Client: The target is a bacterial 2-iminobutanoate/2-iminopropanoate deaminase, with this sequence: MDAQVVEAPFDWQEQYAISQAHRVGHLVFTSGQAAIAPDGTVVGAGDLRAQIEQTMTNLAAVLEAAGSSLERVFKVTIYVTDMAGFPDIVDMRRRWFKAPWPSDTIVQVAALGLPELLVEIEAVATVDEA

The starting binder is a nanobody: QVQLQESGGGLVQAGGSLRLSCAASGITISGNNLAWYRQTPGKQRERIAIIIRSGLTFYVDSVKGRFTISRDDAKNTMYLQMNSLIPEDTAVYYCNLIRVTREEYKDFWGRGTQVTVSS

Predicted starting complex, target first:
């Protein structure tokens, strides 16, 4: 089963030598998304809620480009730099997903790829039905 | 068969405007990802604008604010409005459609149209 690179909408992926997503059959695997605007700038420094909004906006765009959507996500992994933000993460889950909720892992990490980043989220989803 | 046909290219003076069109046949543009690329001799083809199936648009920095990608699903045609053209915009412009269905993720390309911006 071949993995097929998704042509994602962002222009910074080549700068960091990544693809934003792959399709493998009817599954979509995304890179971790973060509060990086389409032009590669970090948004919402010091502001976890603002970073959550940009991160989830980016994730939705990558999934749509792959023929999927947030409704098709069944697994997320969430990386935060400070678990004190856990209530904001639960709020994000309620605002951006619906029951039955995706399977989830959340962990605190010492740092993310850029020093201003407070949250990173990767997902696995199915492609949309015909 | 799927066919993409660009039109609207040509010679224009710096500061001028052009509107490129890409008519699709054999495939519906609705629900698919659409993009414009350009290529200068000796360089790789560069994606300059994309409109993904949700309708969101993205541009490279060199054209942001000057170029606008759009689509008209009723006419099965995508467009690139190019304003404030500079000589560095001289290139062959290609339209690209990525068919995004449950079973298929596949590129289709137009033949290209030349845009030449004179100083």

Where does it sit?

Consultant: The site spans the target's N-terminal loop from Q4 to D11, a strand bearing R23, and a helix with A61, E64, A65 and A66. Loops around H26, P38, G67 and D128 complete it. Numbering runs sequentially along each chain, with no antibody scheme. All structures and binding effects here are computed predictions rather than measurements.

Client: What about R53→K/L56→F/F58→V/T101→K? Binder R53 forms salt bridges with target E64 and D128, L56 grazes target A61, F58 rests on target P9, F10 and P38, and T101's backbone hydrogen-bonds to target R23.

Consultant: This candidate scores far below the starting design, which remains the incumbent. No reliable pose emerges, and the loss cannot be assigned to any one edit.

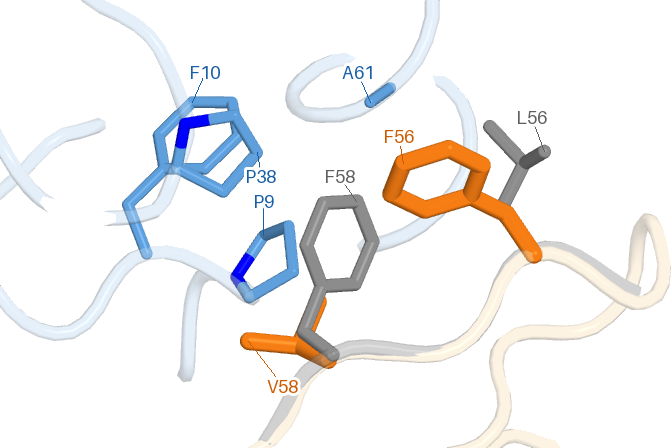
F58→V and L56→F overlaid on the earlier pose near target P9, F10, P38 and A61, with old side chains gray, new ones orange and target residues blue. In every panel, a dashed line is a polar contact in that particular model; the text follows the consensus of the predictions, so the two can differ.

Client: And I50→F/R53→G/E103→G/Y105→A? Besides removing binder R53's salt bridges, it alters I50, which brushes target P9, E103, which hydrogen-bonds to target H26, and Y105, which lies against target V6 and R23.

Consultant: Predicted affinity decreases sharply, and the model cannot place the binder with confidence. Stripping several contacting side chains at once may simply remove too much.

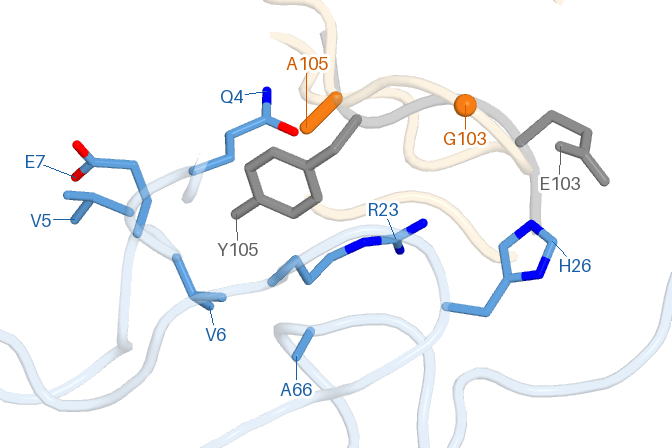
Y105→A and E103→G overlaid on the earlier pose, with target V6, E7, R23 and H26.

Client: What does S54→N do? The binder's CDR2 serine sits against target E64.

Consultant: It is predicted to improve binding and becomes the incumbent. N54 keeps that contact, while binder I52 gains packing on target A65 and binder R53 hydrogen-bonds to target S68's backbone. The asparagine may settle CDR2 against the end of the helix.

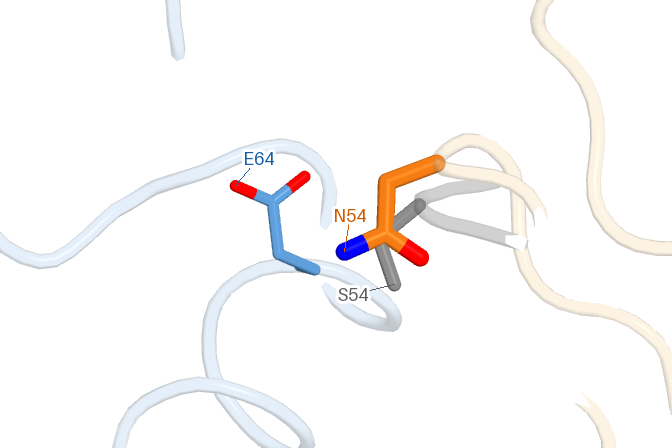
S54→N beside target E64.

Client: With N54 in place, how does R102→N fare? This CDR3 arginine lies along target H26, V127, E129 and A130, hydrogen-bonds to H26 and pairs with E129's charge. Its backbone bonds to target R23.

Consultant: It scores far below the incumbent, with no dependable pose. A short, polar side chain may cover that patch poorly, though this candidate cannot separate lost packing from lost charge.

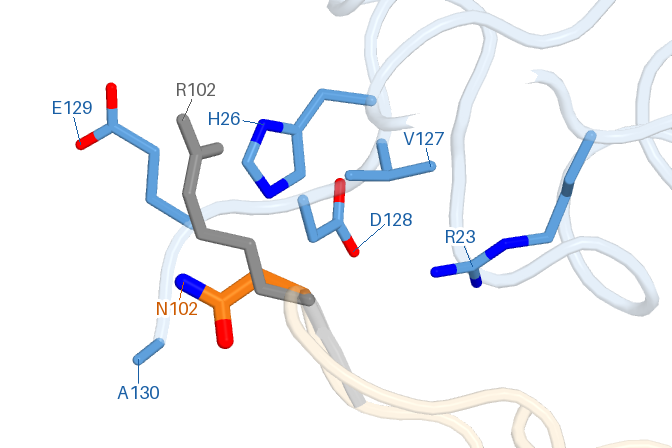
R102→N with target R23, H26, V127 and E129.

Client: Consider N33→L/I52→W/R53→N/R102→H. Binder N33 hydrogen-bonds to target A65's backbone, I52 contacts target A61 and A65, and both arginines form salt bridges.

Consultant: The set is expected to hurt badly, and the pose becomes uncertain. Lost polar contacts or a tryptophan crowding the helix could each be responsible.

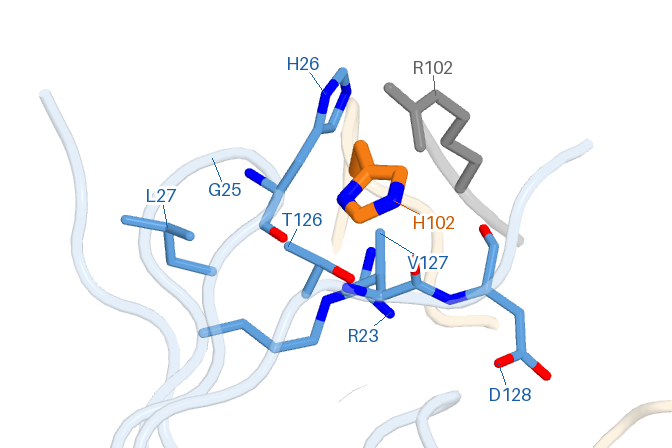
R102→H overlaid on the earlier pose, near target R23, H26 and V127.

Client: What about N54→S/R99→K/R102→L/K106→P? Binder N54 touches target E64 and R102 covers the target's H26 patch, while R99 and K106 have no consistent partner.

Consultant: Predicted affinity decreases steeply, leaving no trustworthy pose. The set undoes the helpful asparagine, and proline could distort CDR3, but no edit is isolated.

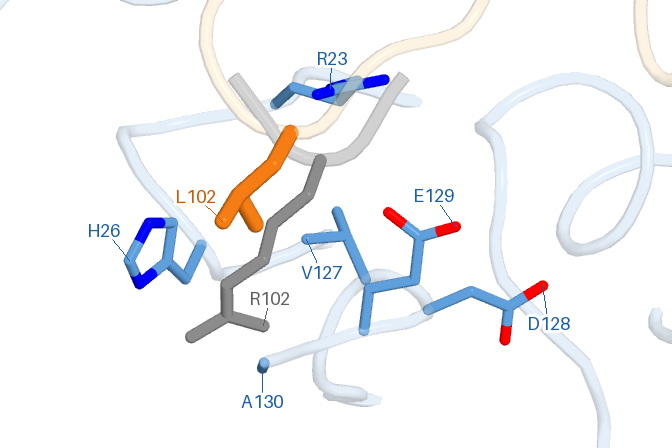
R102→L with target H26, V127, E129 and A130.

Client: And I50→E alone? That CDR2 isoleucine only brushes target E7 and P9.

Consultant: It is predicted to impair binding severely, and no convincing pose remains. A carboxylate here would probably be partly buried near the target's acidic E7, so even a light contact can restrict the chemistry.

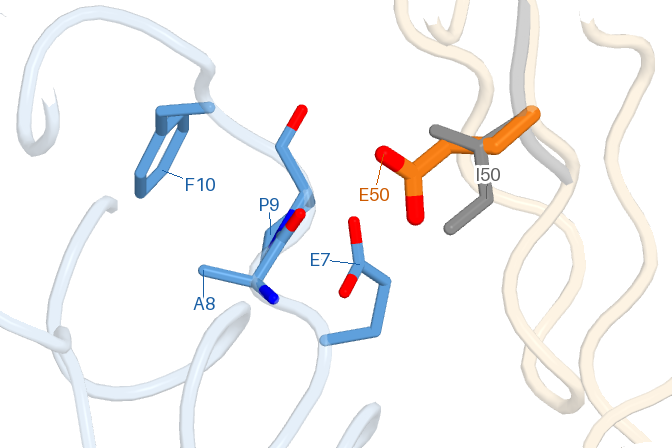
I50→E overlaid on the earlier pose, beside target E7 through F10.

Client: How about Y105→W in CDR3? The tyrosine lies against target V6 and R23 and hydrogen-bonds to target E7's backbone, while its own backbone bonds to target Q4.

Consultant: That candidate scores far below the incumbent and cannot be placed reliably. Tryptophan is bulkier and lacks the hydroxyl, so it may preserve neither the fit nor the hydrogen bonding.

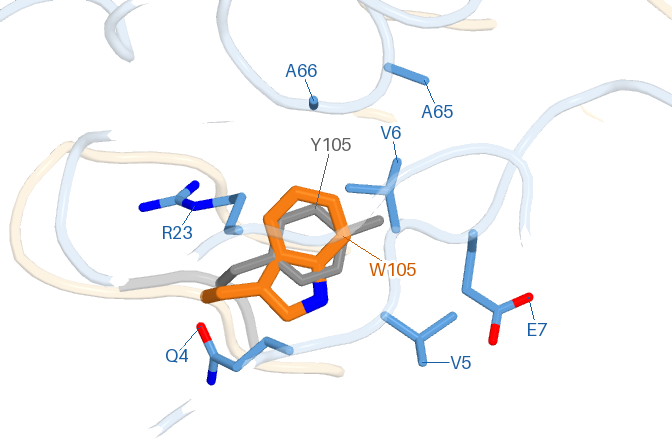
Y105→W among target Q4, V6, E7 and R23.

Client: What does F58→V do by itself? The binder's ring rests on target P9, F10 and P38.

Consultant: Predicted affinity decreases greatly. Valine still reaches those residues, binder I52 and L56 gain contact with target P9, and framework R47 shifts a hydrogen bond from target P9's backbone to F10's. The contacts alone don't explain the loss, but a flat ring may cover prolines and an aromatic better than a small branched group.

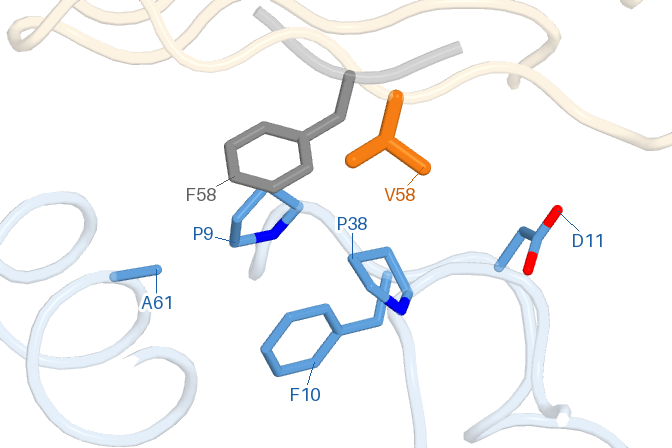
F58→V facing target P9, F10 and P38.

Client: And V100→I? This CDR3 valine sits on target G67.

Consultant: It is expected to help, and the incumbent now carries N54 and I100. Isoleucine lightly touches target R23, A65, A66 and G67, and binder Y105 gains a hydrogen bond to target A65's backbone. The extra carbon may seat CDR3 better between helix and strand.

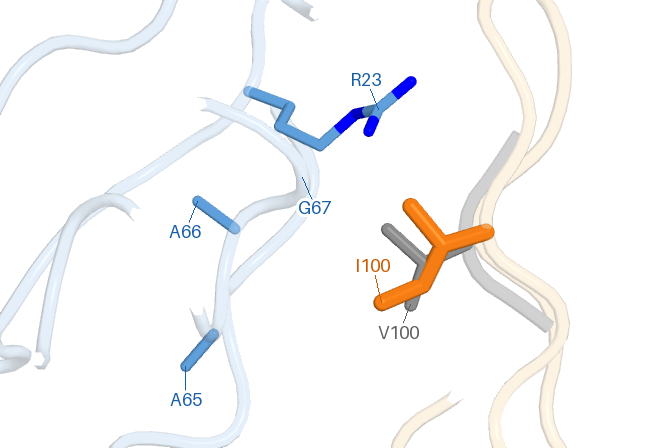
V100→I near target R23, A65, A66 and G67.

Client: What about R102→L alone? The binder's arginine still hydrogen-bonds to target H26, lies on V127 and forms a salt bridge with E129, with the target's like-charged R72 nearby.

Consultant: It scores level with the incumbent and is not kept. Leucine retains the backbone bond to target R23 and packing on H26 and V127, and binder R53 gains packing on target D128. The salt bridge therefore looks dispensable, perhaps offset by relief from target R72. Nonpolar coverage may be what asparagine lacks.

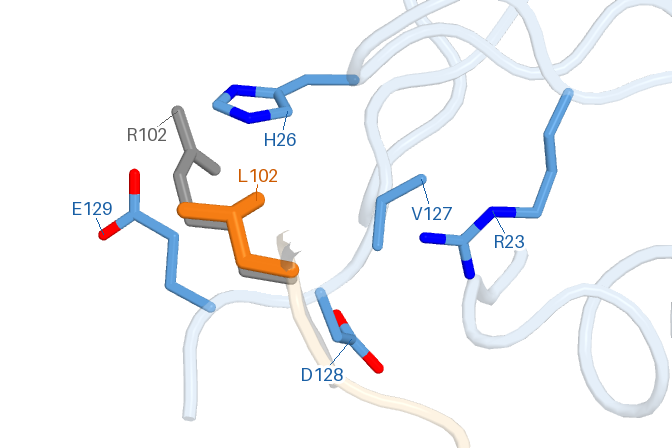
R102→L with target R23, H26, V127 and E129.

Client: And D107→K, at a CDR3 position with no steady target contact?

Consultant: Predicted affinity is essentially unchanged, so D107 stays. The lysine forms a salt bridge with target E7, but an exposed ion pair may barely repay the cost of displacing water and ordering a flexible side chain.

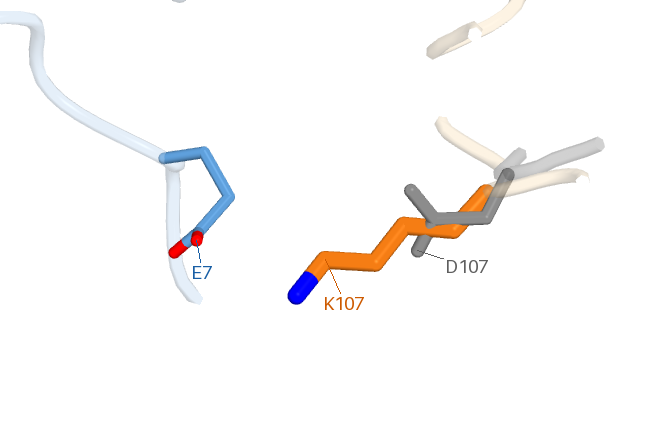
D107→K beside target E7.

Client: Take I52→V/N54→D/T101→S/Y105→S. Binder I52 touches target A61 and A65, N54 meets target E64, T101's backbone bonds to target R23, and Y105 is set among target V6, R23 and A66.

Consultant: Together they are predicted to impair binding heavily, with no credible pose. Losing the tyrosine ring and placing an acid beside target E64 are both plausible causes.

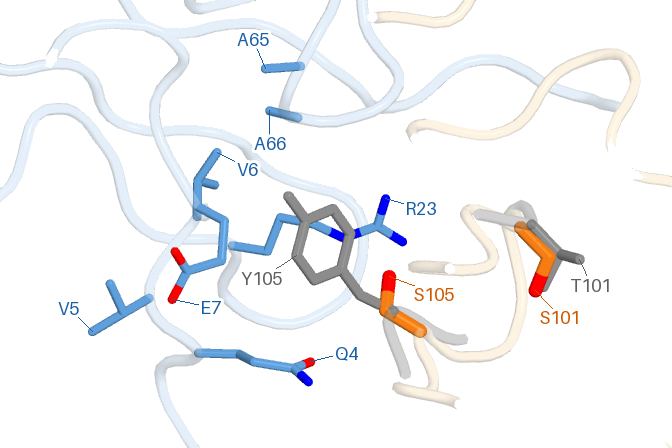
Y105→S and T101→S overlaid on the earlier pose, near target V6, E7, R23 and A66.

Client: What about just I52→T, where the binder packs against target A61 and A65?

Consultant: It scores far below the incumbent. Binder T52 and N54 both hydrogen-bond to target E64, but the alanine packing disappears, as do binder R53's bond to E64's backbone and binder R102's packing on target E129. New hydrogen bonds apparently cannot replace nonpolar cover on this helix.

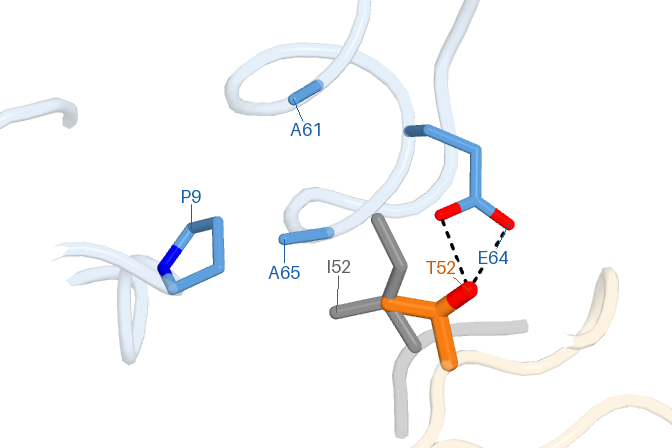
I52→T with target A61, E64 and A65.

Client: And S30→R? That CDR1 serine has no lasting contact with the target.

Consultant: It is expected to make little difference and is not carried forward. The arginine finds no partner either, and binder R102 loses packing on target E129. Added positive charge seems to offer little out of the target's reach.

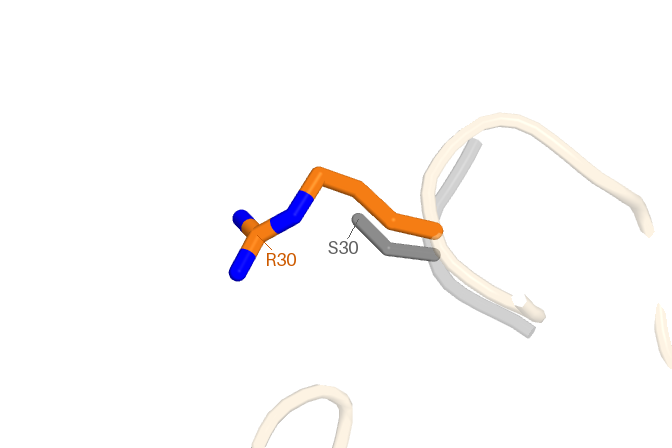
S30→R, with no target residue close enough to draw.

Client: How does Y105→W fare with I100 present? The binder's tyrosine now also touches target A66 and bonds to the backbones of both E7 and A65.

Consultant: Predicted affinity again decreases sharply, without a reliable pose. The same result in both backgrounds suggests that this spot depends on tyrosine's particular shape and hydroxyl.

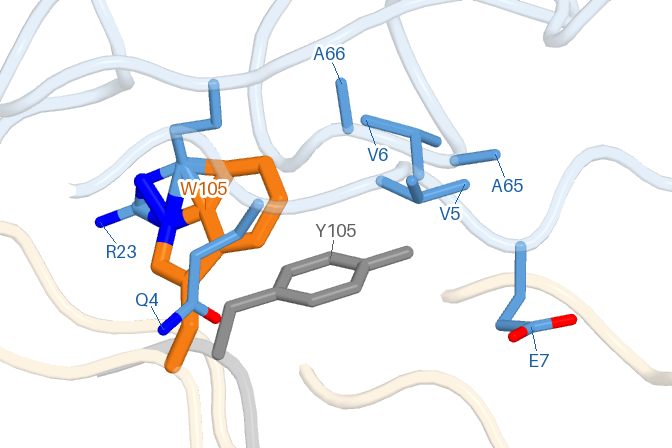
Y105→W among target V6, E7, R23, A65 and A66.

Client: What about F58→H/Y59→R/R102→L/E103→D? Binder F58 covers target P9, F10 and P38, Y59 has no steady contact, and R102 and E103 both hydrogen-bond to target H26.

Consultant: This candidate scores above the incumbent and replaces it. H58 keeps the ring contacts and adds a hydrogen bond to target D11. L102 packs on target H26, V127 and E129, D103 still bonds to H26, and R59 has no steady partner. Binder R47, I50 and I52 also adjust their contacts. The D11 bond is an appealing explanation, but this result alone credits only the set.

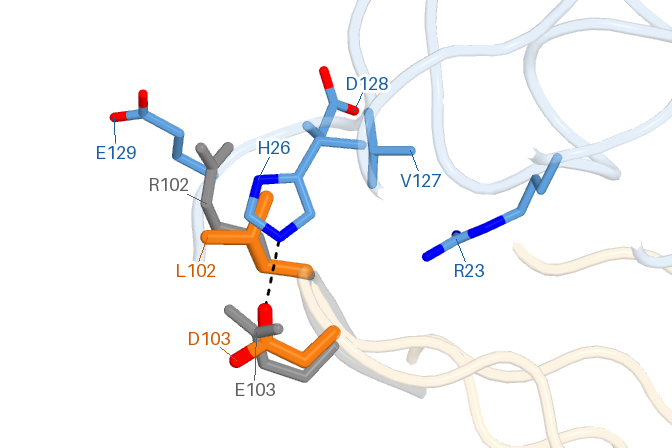
R102→L and E103→D with target R23, H26, V127 and E129.

Client: And H58→F on that background? The binder's histidine touches target P9, F10 and P38 and bonds to D11.

Consultant: The reversal is expected to hurt, so H58 stays. Phenylalanine keeps the other ring contacts but loses target D11, and neighboring CDR2 packing shifts. This isolates a contribution from histidine, probably because it offers both a flat ring and a hydrogen bond.

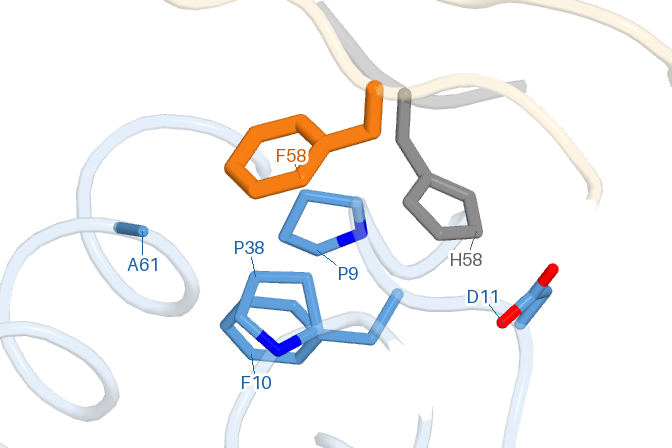
H58→F facing target P9, F10, D11 and P38.

Client: Which design comes out best overall?

Consultant: The one with S54→N/F58→H/Y59→R/V100→I/R102→L/E103→D. It scores far above the start, with a confidently predicted interface. Its sequence is: QVQLQESGGGLVQAGGSLRLSCAASGITISGNNLAWYRQTPGKQRERIAIIIRNGLTHRVDSVKGRFTISRDDAKNTMYLQMNSLIPEDTAVYYCNLIRITLDEYKDFWGRGTQVTVSS

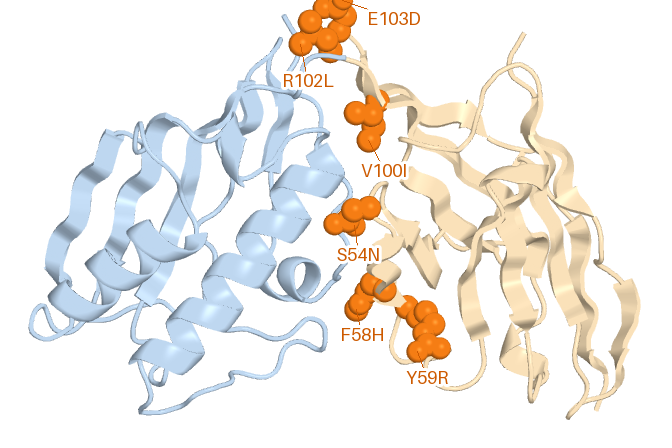
The final complex, with the target pale blue, the binder pale orange and side chains that differ from the start as orange spheres.

Client: So what does this target want from a binder?

Consultant: The predictions favor rings on either side of its N-terminal loop: histidine at binder 58, covering target P9, F10 and P38 while bonding to D11, and tyrosine at binder 105, set among target V6, R23 and A66. Near the helix they favor isoleucine at binder 52 and 100 and asparagine at 54. Binder 102 accepts arginine or leucine, apparently for coverage of target H26 and V127.

Binder R47 pairs with target E7, R53 with target E64 and D128, and N33 bonds to target A65's backbone. These persist in the best design, though no single edit tests them, and the separate value of binder R59 and D103 is unknown.

On the binder, the predictions argue against glutamate at 50, threonine at 52, valine at 58, asparagine at 102 and tryptophan at 105. Extra positive charge at 30 or 107 brings no predicted gain, so close fit and well-placed hydrogen bonds look more valuable than added charge.